User: What is the starting design, and how does it sit on its target?
The target, an ABM domain-containing protein from Methanosarcinaceae: MTIRVVAKNQVKPEKVQEFMGLCKNLVEETLKEEGCIEYGVYQELENPEALTMLEEWKDESSLDEHLKSNHFREIFPLLSECLEKETEISICRKKL
The starting nanobody: EVQLVESGGGLVQPGGSLRLSCTASGMNIIILEMGWYRQAPGNQRELAATIKLSGSTNYADSVKGRFTISRDKNTVYLQMNSLKPEDTAVYYCHLNVLSAGRGETQYWGQGTQVTVSS

A model of the two together, with the target as the first chain:
Amino acid sequence: MTIRVVAKNQVKPEKVQEFMGLCKNLVEETLKEEGCIEYGVYQELENPEALTMLEEWKDESSLDEHLKSNHFREIFPLLSECLEKETEISICRKKL
Amino acid sequence: EVQLVESGGGLVQPGGSLRLSCTASGMNIIILEMGWYRQAPGNQRELAATIKLSGSTNYADSVKGRFTISRDKNTVYLQMNSLKPEDTAVYYCHLNVLSAGRGETQYWGQGTQVTVSS
């Protein structure tokens, strides 16, 4: 069963461009992972500081491997410095 | 900085139930794994149950079917059913945390006494 991840980020206004630049590298490397079905960054239309990662993984093991990956562990600290508040993460199983 | 608050221990009769909780907080962190280790007097600290951010769980053989671990964001719960005198121990909340300034670091709670006695 696939795993959907929704990670909502509220980015400091002055850091939005920096956040997006870091995400570009993260997305490029993450899409190379065998278990990655979908990985992208989405900006809210009416709130440009609200940036959401929409991800889909083959299974729980694939997500676990992503969280252990060098590209995630190297980039996450830099992304987190751009945030106003803690990322809101929902991890869901696809039911329909 | 990661802070954690443990609760839920106590004295219970054999066959009873207890629910432990541990809430973690901090800025710029991802908590990769949360759980409980336990230590009975004279013994080494041993895994009881853990849960990863992905939802994957790991249980000691001695608690399978009786303990259930669950996670709601940065709070982890351990539902302990059908408790036995052998479950008497100090239960320590354990976190494996990825933080911006420190990389991957482990954190331990102060411990919560669970006593199962008639």

Advisor: Every structure and effect on binding here is computed, not measured. Numbering runs sequentially along each chain, with no antibody scheme.

The binder meets a mostly helical surface. In CDR1, Asn28 rests against target Ser80, and Ile30 against Phe72 and Phe76. In CDR2, Leu53 touches target Leu67 and Ile91, Ser54 and Ser56 hydrogen-bond to Asp64, and Lys52 lies near the similarly charged Lys68. In CDR3, Leu98 covers target Phe72, Arg73 and Phe76, Ala100 meets Pro77, and Glu104 forms a salt bridge with Arg73.

User: Does changing the binder's leucine 98 to methionine make it a weaker or stronger partner?

Advisor: Apparently neither, in the prediction. Met98 keeps target Arg73 and Phe76 but loses Phe72. Another flexible, nonpolar side chain seems an adequate substitute here, but the starting design remains the best so far.

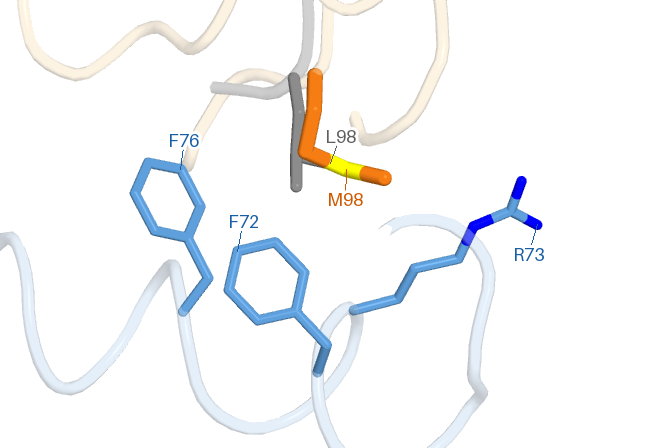
Leucine 98 to methionine beside Phe72, Arg73 and Phe76, with the old side chain gray, the new one orange and target residues blue. These views use one predicted model apiece and draw its polar contacts as dashes; the text follows the consensus of the predictions, so the two can differ.

User: Is it true that leucine 98 to arginine would leave binding unaffected?

Advisor: No, predicted binding drops sharply, and the binder has no reliable placement. Arginine would bring a positive charge against the target's phenylalanine rings and its own Arg73, probably a poor match for both. Leu98 stays.

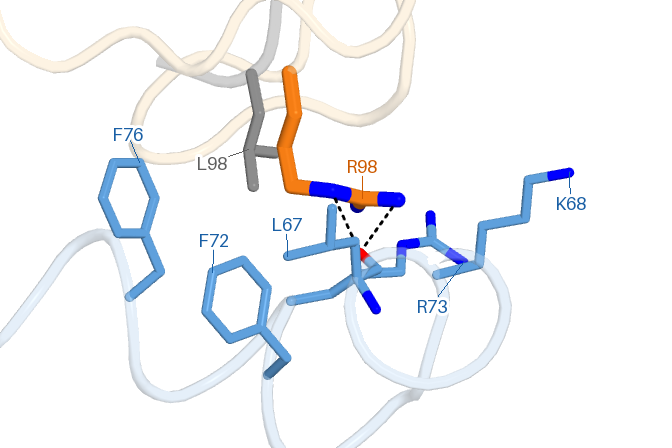
Leucine 98 to arginine, with target Phe72, Arg73 and Phe76.

User: True or false: lysine 52 to asparagine would cost the binder some binding.

Advisor: True, binding is predicted to fall. The mutation removes a positive charge near target Lys68, yet the docking becomes uncertain. Lysine's charge or length may be useful beside the acidic target Asp64, and it is retained.

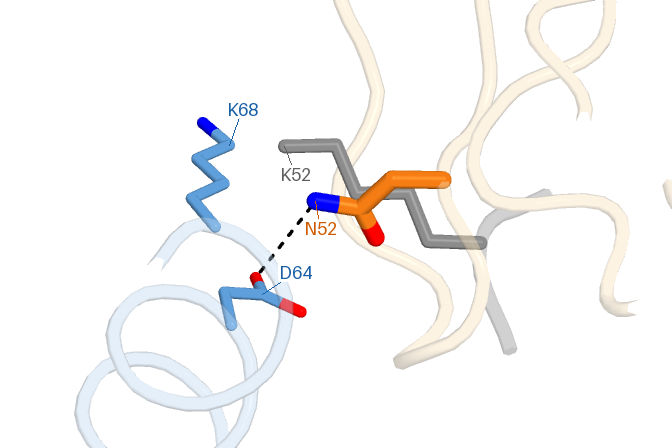
Lysine 52 to asparagine, with target Asp64 and Lys68.

User: Is the isoleucine 30 to valine design a weaker or stronger partner?

Advisor: Neither, by the prediction. The shorter valine keeps target Phe76 but no longer reaches Phe72. Elsewhere, binder Leu32 gains contact with Leu67, while Ser54 loses Leu63 and Ser56 loses its hydrogen bond to Asp64. These shifts may offset one another, and the mutation is not kept.

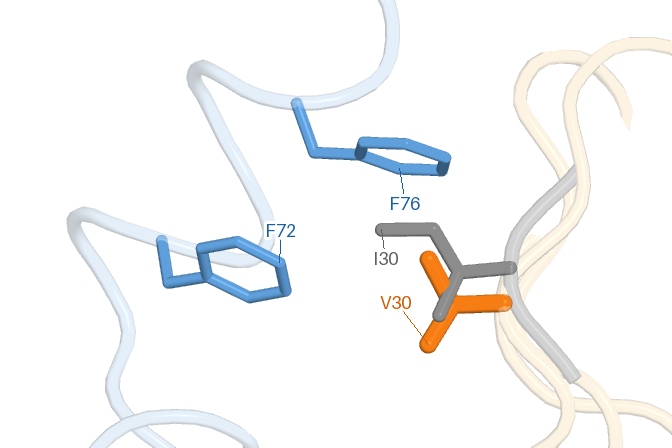
Isoleucine 30 to valine, with target Phe72 and Phe76.

User: Would binding be unaffected by combining asparagine 28 to tyrosine, isoleucine 29 to valine, leucine 32 to tyrosine and leucine 53 to alanine?

Advisor: No, it is expected to drop, and no dependable arrangement emerges. Alanine would give up much of Leu53's reach toward target Leu67 and Ile91, while the tyrosines add bulk near Ser80 and Leu67. Ile29 only grazes Phe76 to begin with. No single mutation can be blamed, and the set is discarded.

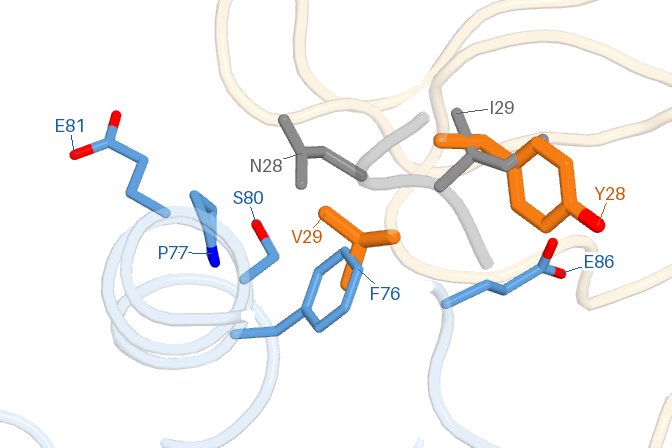
Isoleucine 29 to valine and asparagine 28 to tyrosine, laid onto the earlier pose near target Phe76, Ser80 and Glu86.

User: True or false: leucine 32 to asparagine would cost some binding.

Advisor: True, the prediction shows a loss. Binder Leu32 only brushes target Leu67 and Arg73, but with asparagine the complex cannot be modelled with confidence. A nonpolar side chain may help seal this edge or shape the loop, so leucine stays.

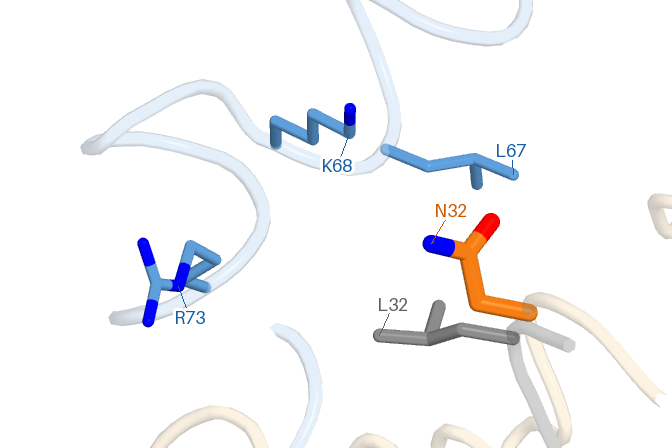
Leucine 32 to asparagine, with target Leu67, Lys68 and Arg73.

User: Does serine 56 to glutamine make a weaker or stronger partner?

Advisor: Apparently neither, as modelled. Ser56 hydrogen-bonds to target Glu60 and Asp64, whereas the longer glutamine only skims them. Binder Lys52 gains a salt bridge with Asp64, which may compensate. The starting design is still the best so far.

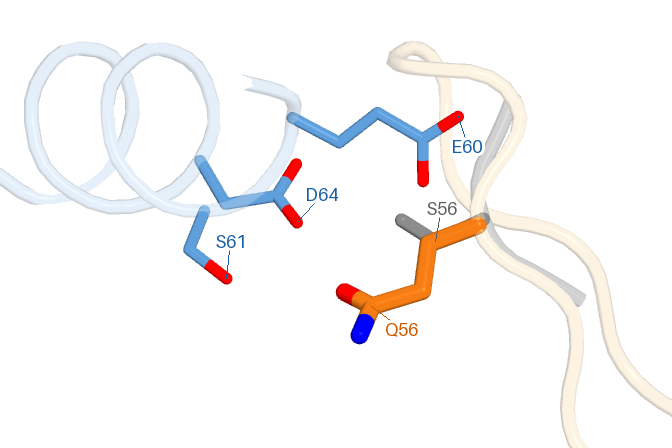
Serine 56 to glutamine, with target Glu60, Ser61 and Asp64.

User: Is it true that arginine 102 to leucine would leave binding unaffected?

Advisor: No, predicted binding rises, making this the best design so far. Neither side chain at this CDR3 position holds a steady contact with the target. Elsewhere, binder Leu32 settles against Leu67 and Lys52 forms a salt bridge with Asp64, while Ser56 loses its hydrogen bond to Asp64. The benefit is presumably indirect, perhaps through loop shape or overall charge.

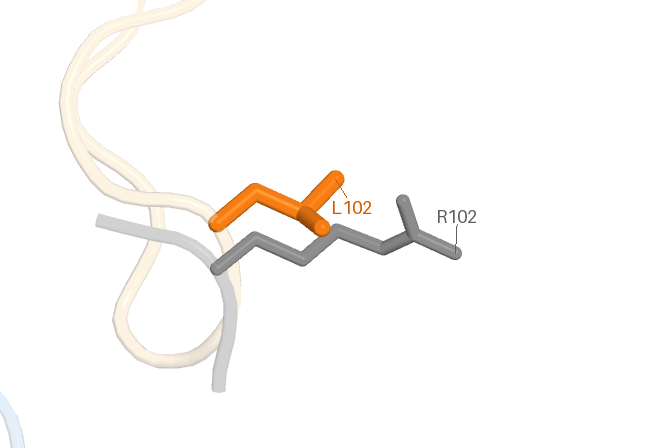
Arginine 102 to leucine, with no target residue near enough to show.

User: True or false: adding serine 54 to aspartate would cost some binding.

Advisor: True, and the predicted loss is large. Binder Ser54 nestles against target Glu60 and Leu63 and hydrogen-bonds to Asp64. Aspartate leaves no credible binding position, plausibly because it puts a negative charge between acidic residues. Serine stays.

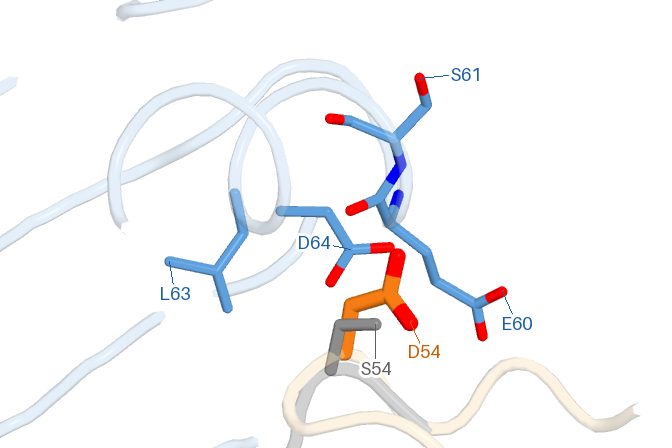
Serine 54 to aspartate, laid onto the earlier pose beside target Glu60, Leu63 and Asp64.

User: And is serine 54 to arginine a weaker or stronger partner?

Advisor: Much weaker, the prediction suggests, again without a settled placement. A positive charge might seem suited to target Glu60 and Asp64, but both charges fare badly here. The likely requirement is a small, neutral hydrogen-bond donor, so Ser54 is kept.

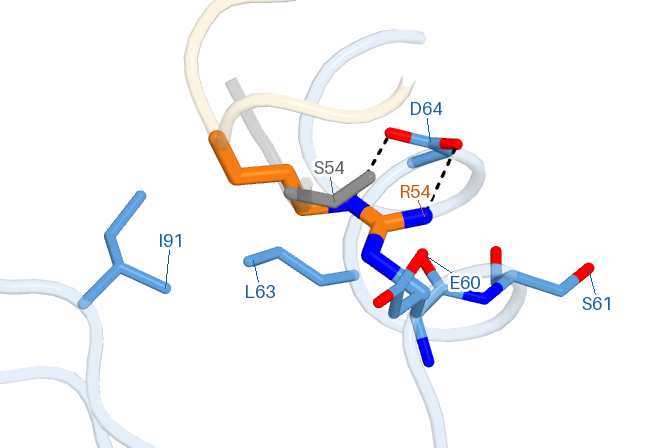
Serine 54 to arginine, with target Glu60, Leu63 and Asp64.

User: With Leu102 in place, would isoleucine 30 to valine leave binding unaffected?

Advisor: No, this time computed binding drops. Valine again keeps target Phe76 and loses Phe72, but nothing is gained elsewhere. The contact between binder Leu32 and target Leu67 already exists, so it may no longer offer compensation. Ile30 stays.

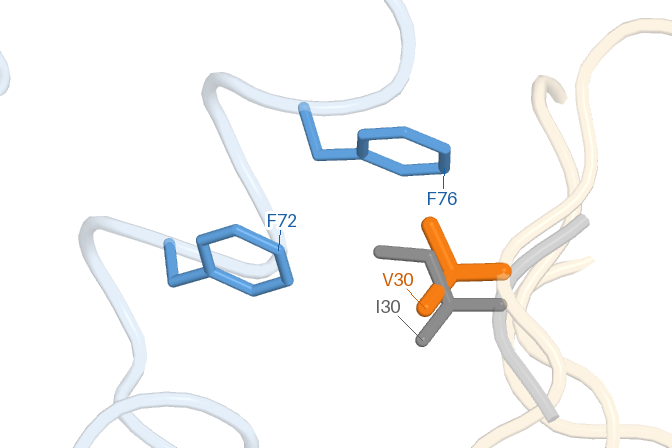
Isoleucine 30 to valine in the Leu102 design, with target Phe72 and Phe76.

User: True or false: lysine 52 to aspartate would cost some binding.

Advisor: True, a great deal is predicted to be lost, and the docking is unresolved. Aspartate could complement target Lys68, but it replaces the salt bridge to Asp64 with likely repulsion. Together with the asparagine result, this suggests that lysine's long, positive side chain is worth keeping despite Lys68.

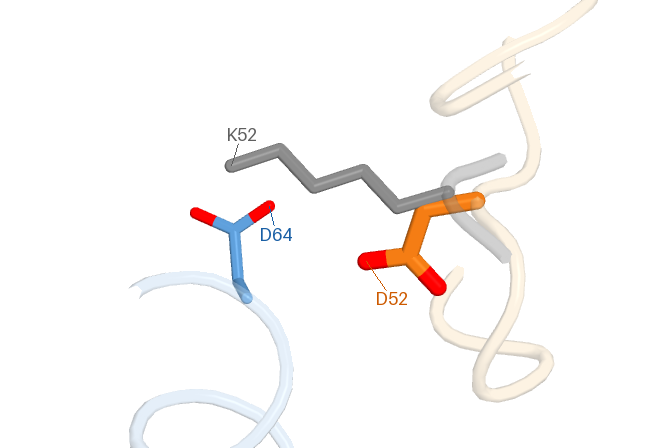
Lysine 52 to aspartate, with target Asp64.

User: Is the threonine 105 to valine design a weaker or stronger partner?

Advisor: Stronger, it appears from the prediction, and it becomes the best design so far. The mutation swaps a hydroxyl for a methyl group in CDR3. Neither residue touches the target consistently, so the contacts do not explain the gain.

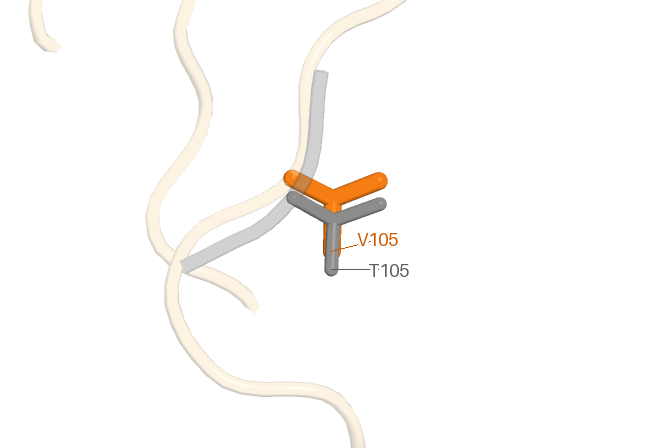
Threonine 105 to valine, with no target residue near enough to show.

User: Would binding be unaffected by combining leucine 32 to phenylalanine, serine 54 to leucine, glycine 55 to serine and leucine 98 to tyrosine?

Advisor: No, it is predicted to fall steeply, with no trustworthy arrangement. Larger rings replace the leucines that meet target Leu67 and the Phe72, Arg73 and Phe76 patch. Ser54 gives up the hydroxyl that can bond to Asp64, and Gly55, at the fringe of Glu60, gains a side chain. Crowding is plausible, but the effects cannot be separated, and none of these mutations is kept.

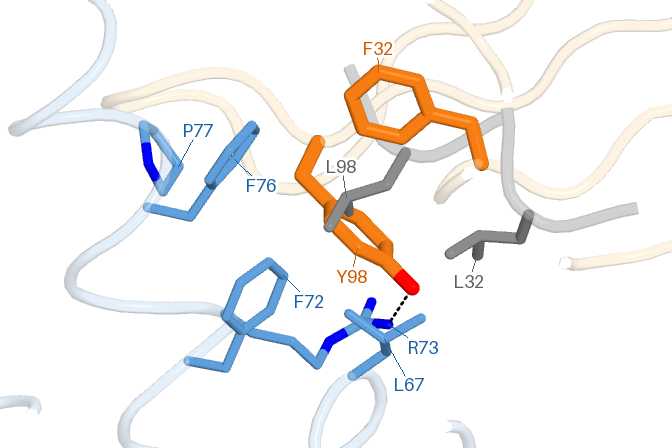
Leucine 98 to tyrosine and leucine 32 to phenylalanine, with target Leu67, Phe72, Arg73 and Phe76.

User: True or false: isoleucine 29 to threonine would cost some binding.

Advisor: True, and the computed loss is large. Binder Ile29 only grazes target Phe76 and Glu86, and threonine still grazes Phe76. So small a change in contacts hardly explains the result. Isoleucine may support the shape of CDR1, and it stays.

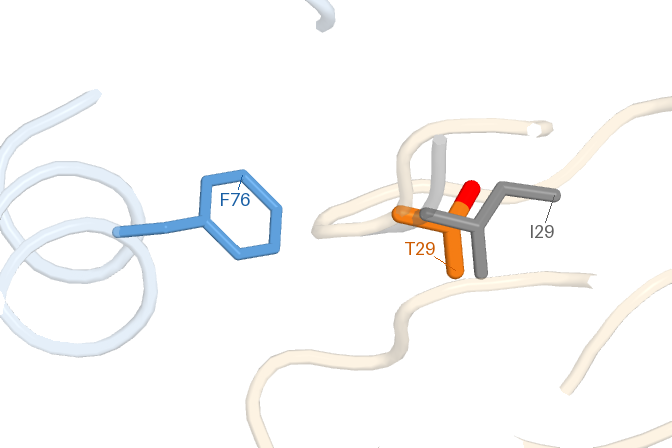
Isoleucine 29 to threonine, with target Phe76.

User: Does leucine 53 to phenylalanine make a weaker or stronger partner?

Advisor: Stronger, according to the prediction, giving a new best design so far. By this stage, Leu53 leans only on target Ile91. Phe53 reaches Leu63, Leu67, Ile89 and Ile91, apparently filling a hydrophobic pocket between helix and strand. Nearby, binder Ser54 gains a backbone hydrogen bond to Asp64, and Lys52 now lies against Asp64 without the salt bridge.

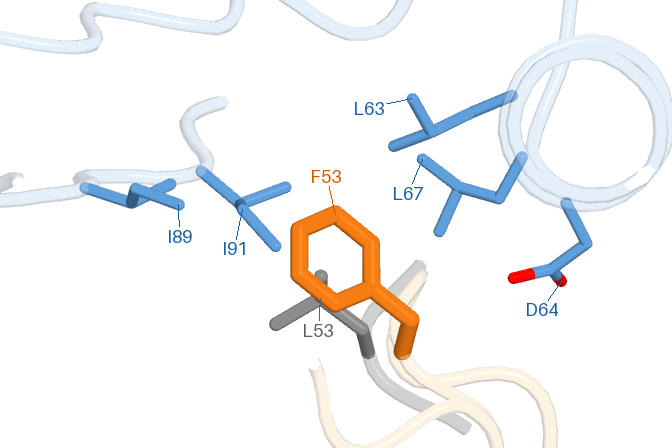
Leucine 53 to phenylalanine, with target Leu63, Leu67, Ile89 and Ile91.

User: Is it true that asparagine 96 to valine would leave binding unaffected?

Advisor: Yes, predicted binding is essentially unchanged. Neither side chain at this CDR3 position makes lasting contact with the target. The best design so far keeps Asn96.

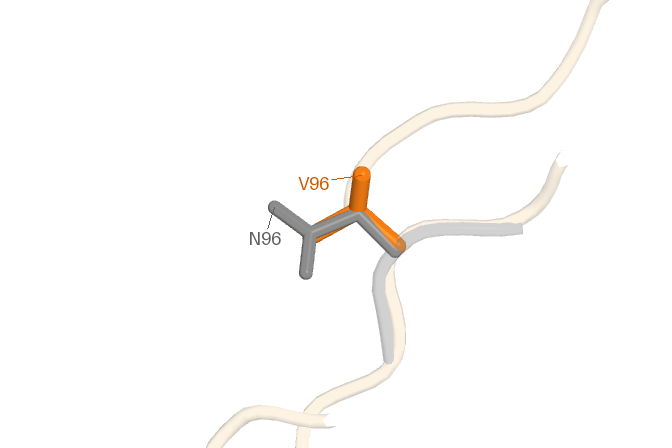
Asparagine 96 to valine, with no target residue near enough to show.

User: True or false: phenylalanine 53 to glutamate would cost some binding.

Advisor: True, the expected loss is severe, and the binder finds no convincing position. Glutamate would bury a charge among the target's leucines and isoleucines, close to the acidic Asp64. This supports reading the pocket as hydrophobic, and Phe53 stays.

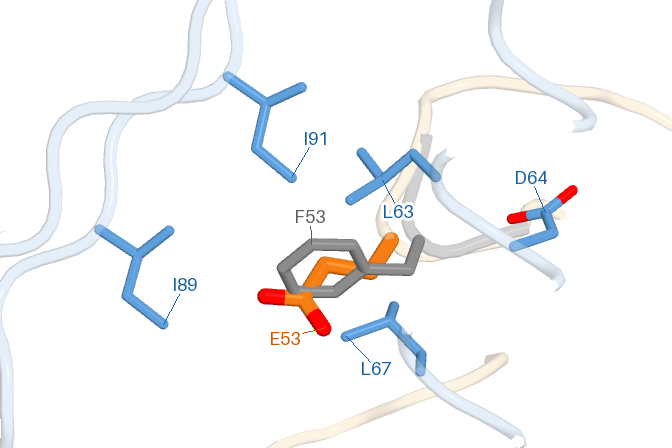
Phenylalanine 53 to glutamate, with target Leu63, Asp64, Leu67, Ile89 and Ile91.

User: Is a design combining asparagine 28 to glycine, serine 56 to leucine, asparagine 96 to valine and glycine 101 to aspartate a weaker or stronger partner?

Advisor: Stronger, the prediction indicates, and the whole set is carried forward. Asn28's contact with target Ser80 gives way to a backbone hydrogen bond from Gly28 to Glu86, perhaps allowed by glycine's flexibility. Leu56 rests against Glu60, as serine does just before the change. Positions 96 and 101 have no steady target contact either way. Val96 alone makes little difference, but the gain cannot be assigned to any one mutation.

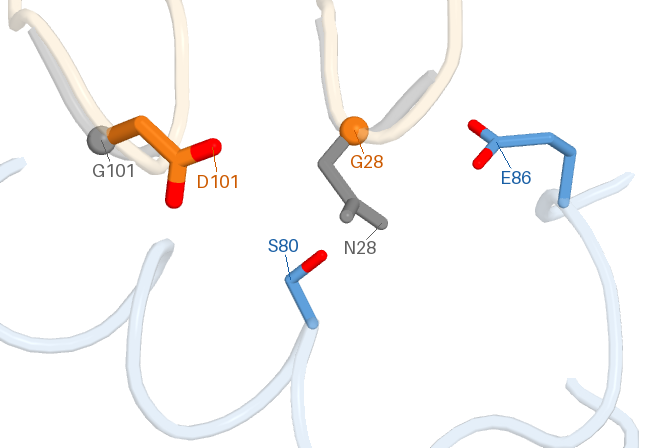
Asparagine 28 to glycine and glycine 101 to aspartate, with target Ser80 and Glu86.

User: Which design is best overall?

Advisor: That one, with a confidently modelled interface and far better predicted binding than the start. It carries Gly28, Phe53, Leu56, Val96, Asp101, Leu102 and Val105.
Its sequence: EVQLVESGGGLVQPGGSLRLSCTASGMGIIILEMGWYRQAPGNQRELAATIKFSGLTNYADSVKGRFTISRDKNTVYLQMNSLKPEDTAVYYCHLVVLSADLGEVQYWGQGTQVTVSS

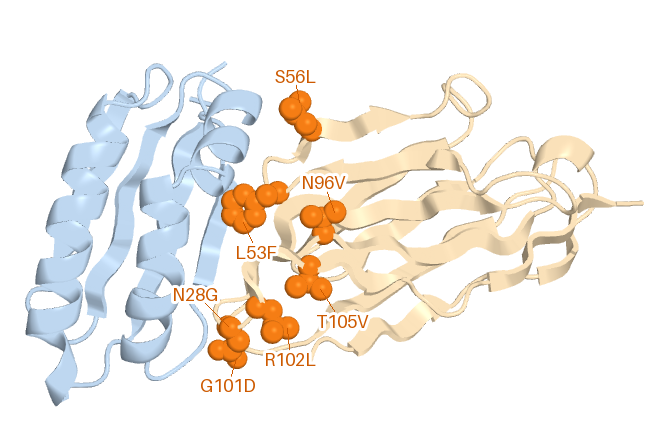
The final complex, with the target pale blue, the binder pale orange and side chains that differ from the start as orange spheres.

User: What does this target want from a binder?

Advisor: The predictions favor nonpolar cover for two patches. The pocket of target Leu63, Leu67, Ile89 and Ile91 suits an aromatic ring at binder position 53, with Leu32 alongside. The surface around target Phe72 and Phe76 suits isoleucine at 30 and leucine or methionine at 98, flanked by Ala100 against Pro77 and Glu104 paired with Arg73.

Near target Glu60 and Asp64, they favor a small hydrogen-bonding serine at binder position 54 and lysine at 52, while 56 is more tolerant. At the other edge, binder Met27 and the Gly28 backbone meet target Glu86. Leu102 and Val105 help without steady contact.

They disfavor glutamate at binder position 53, arginine at 98, either charge at 54, and asparagine or aspartate at 52. Polar replacements for Ile29 and Leu32 also fare poorly, even where those residues hardly touch the target.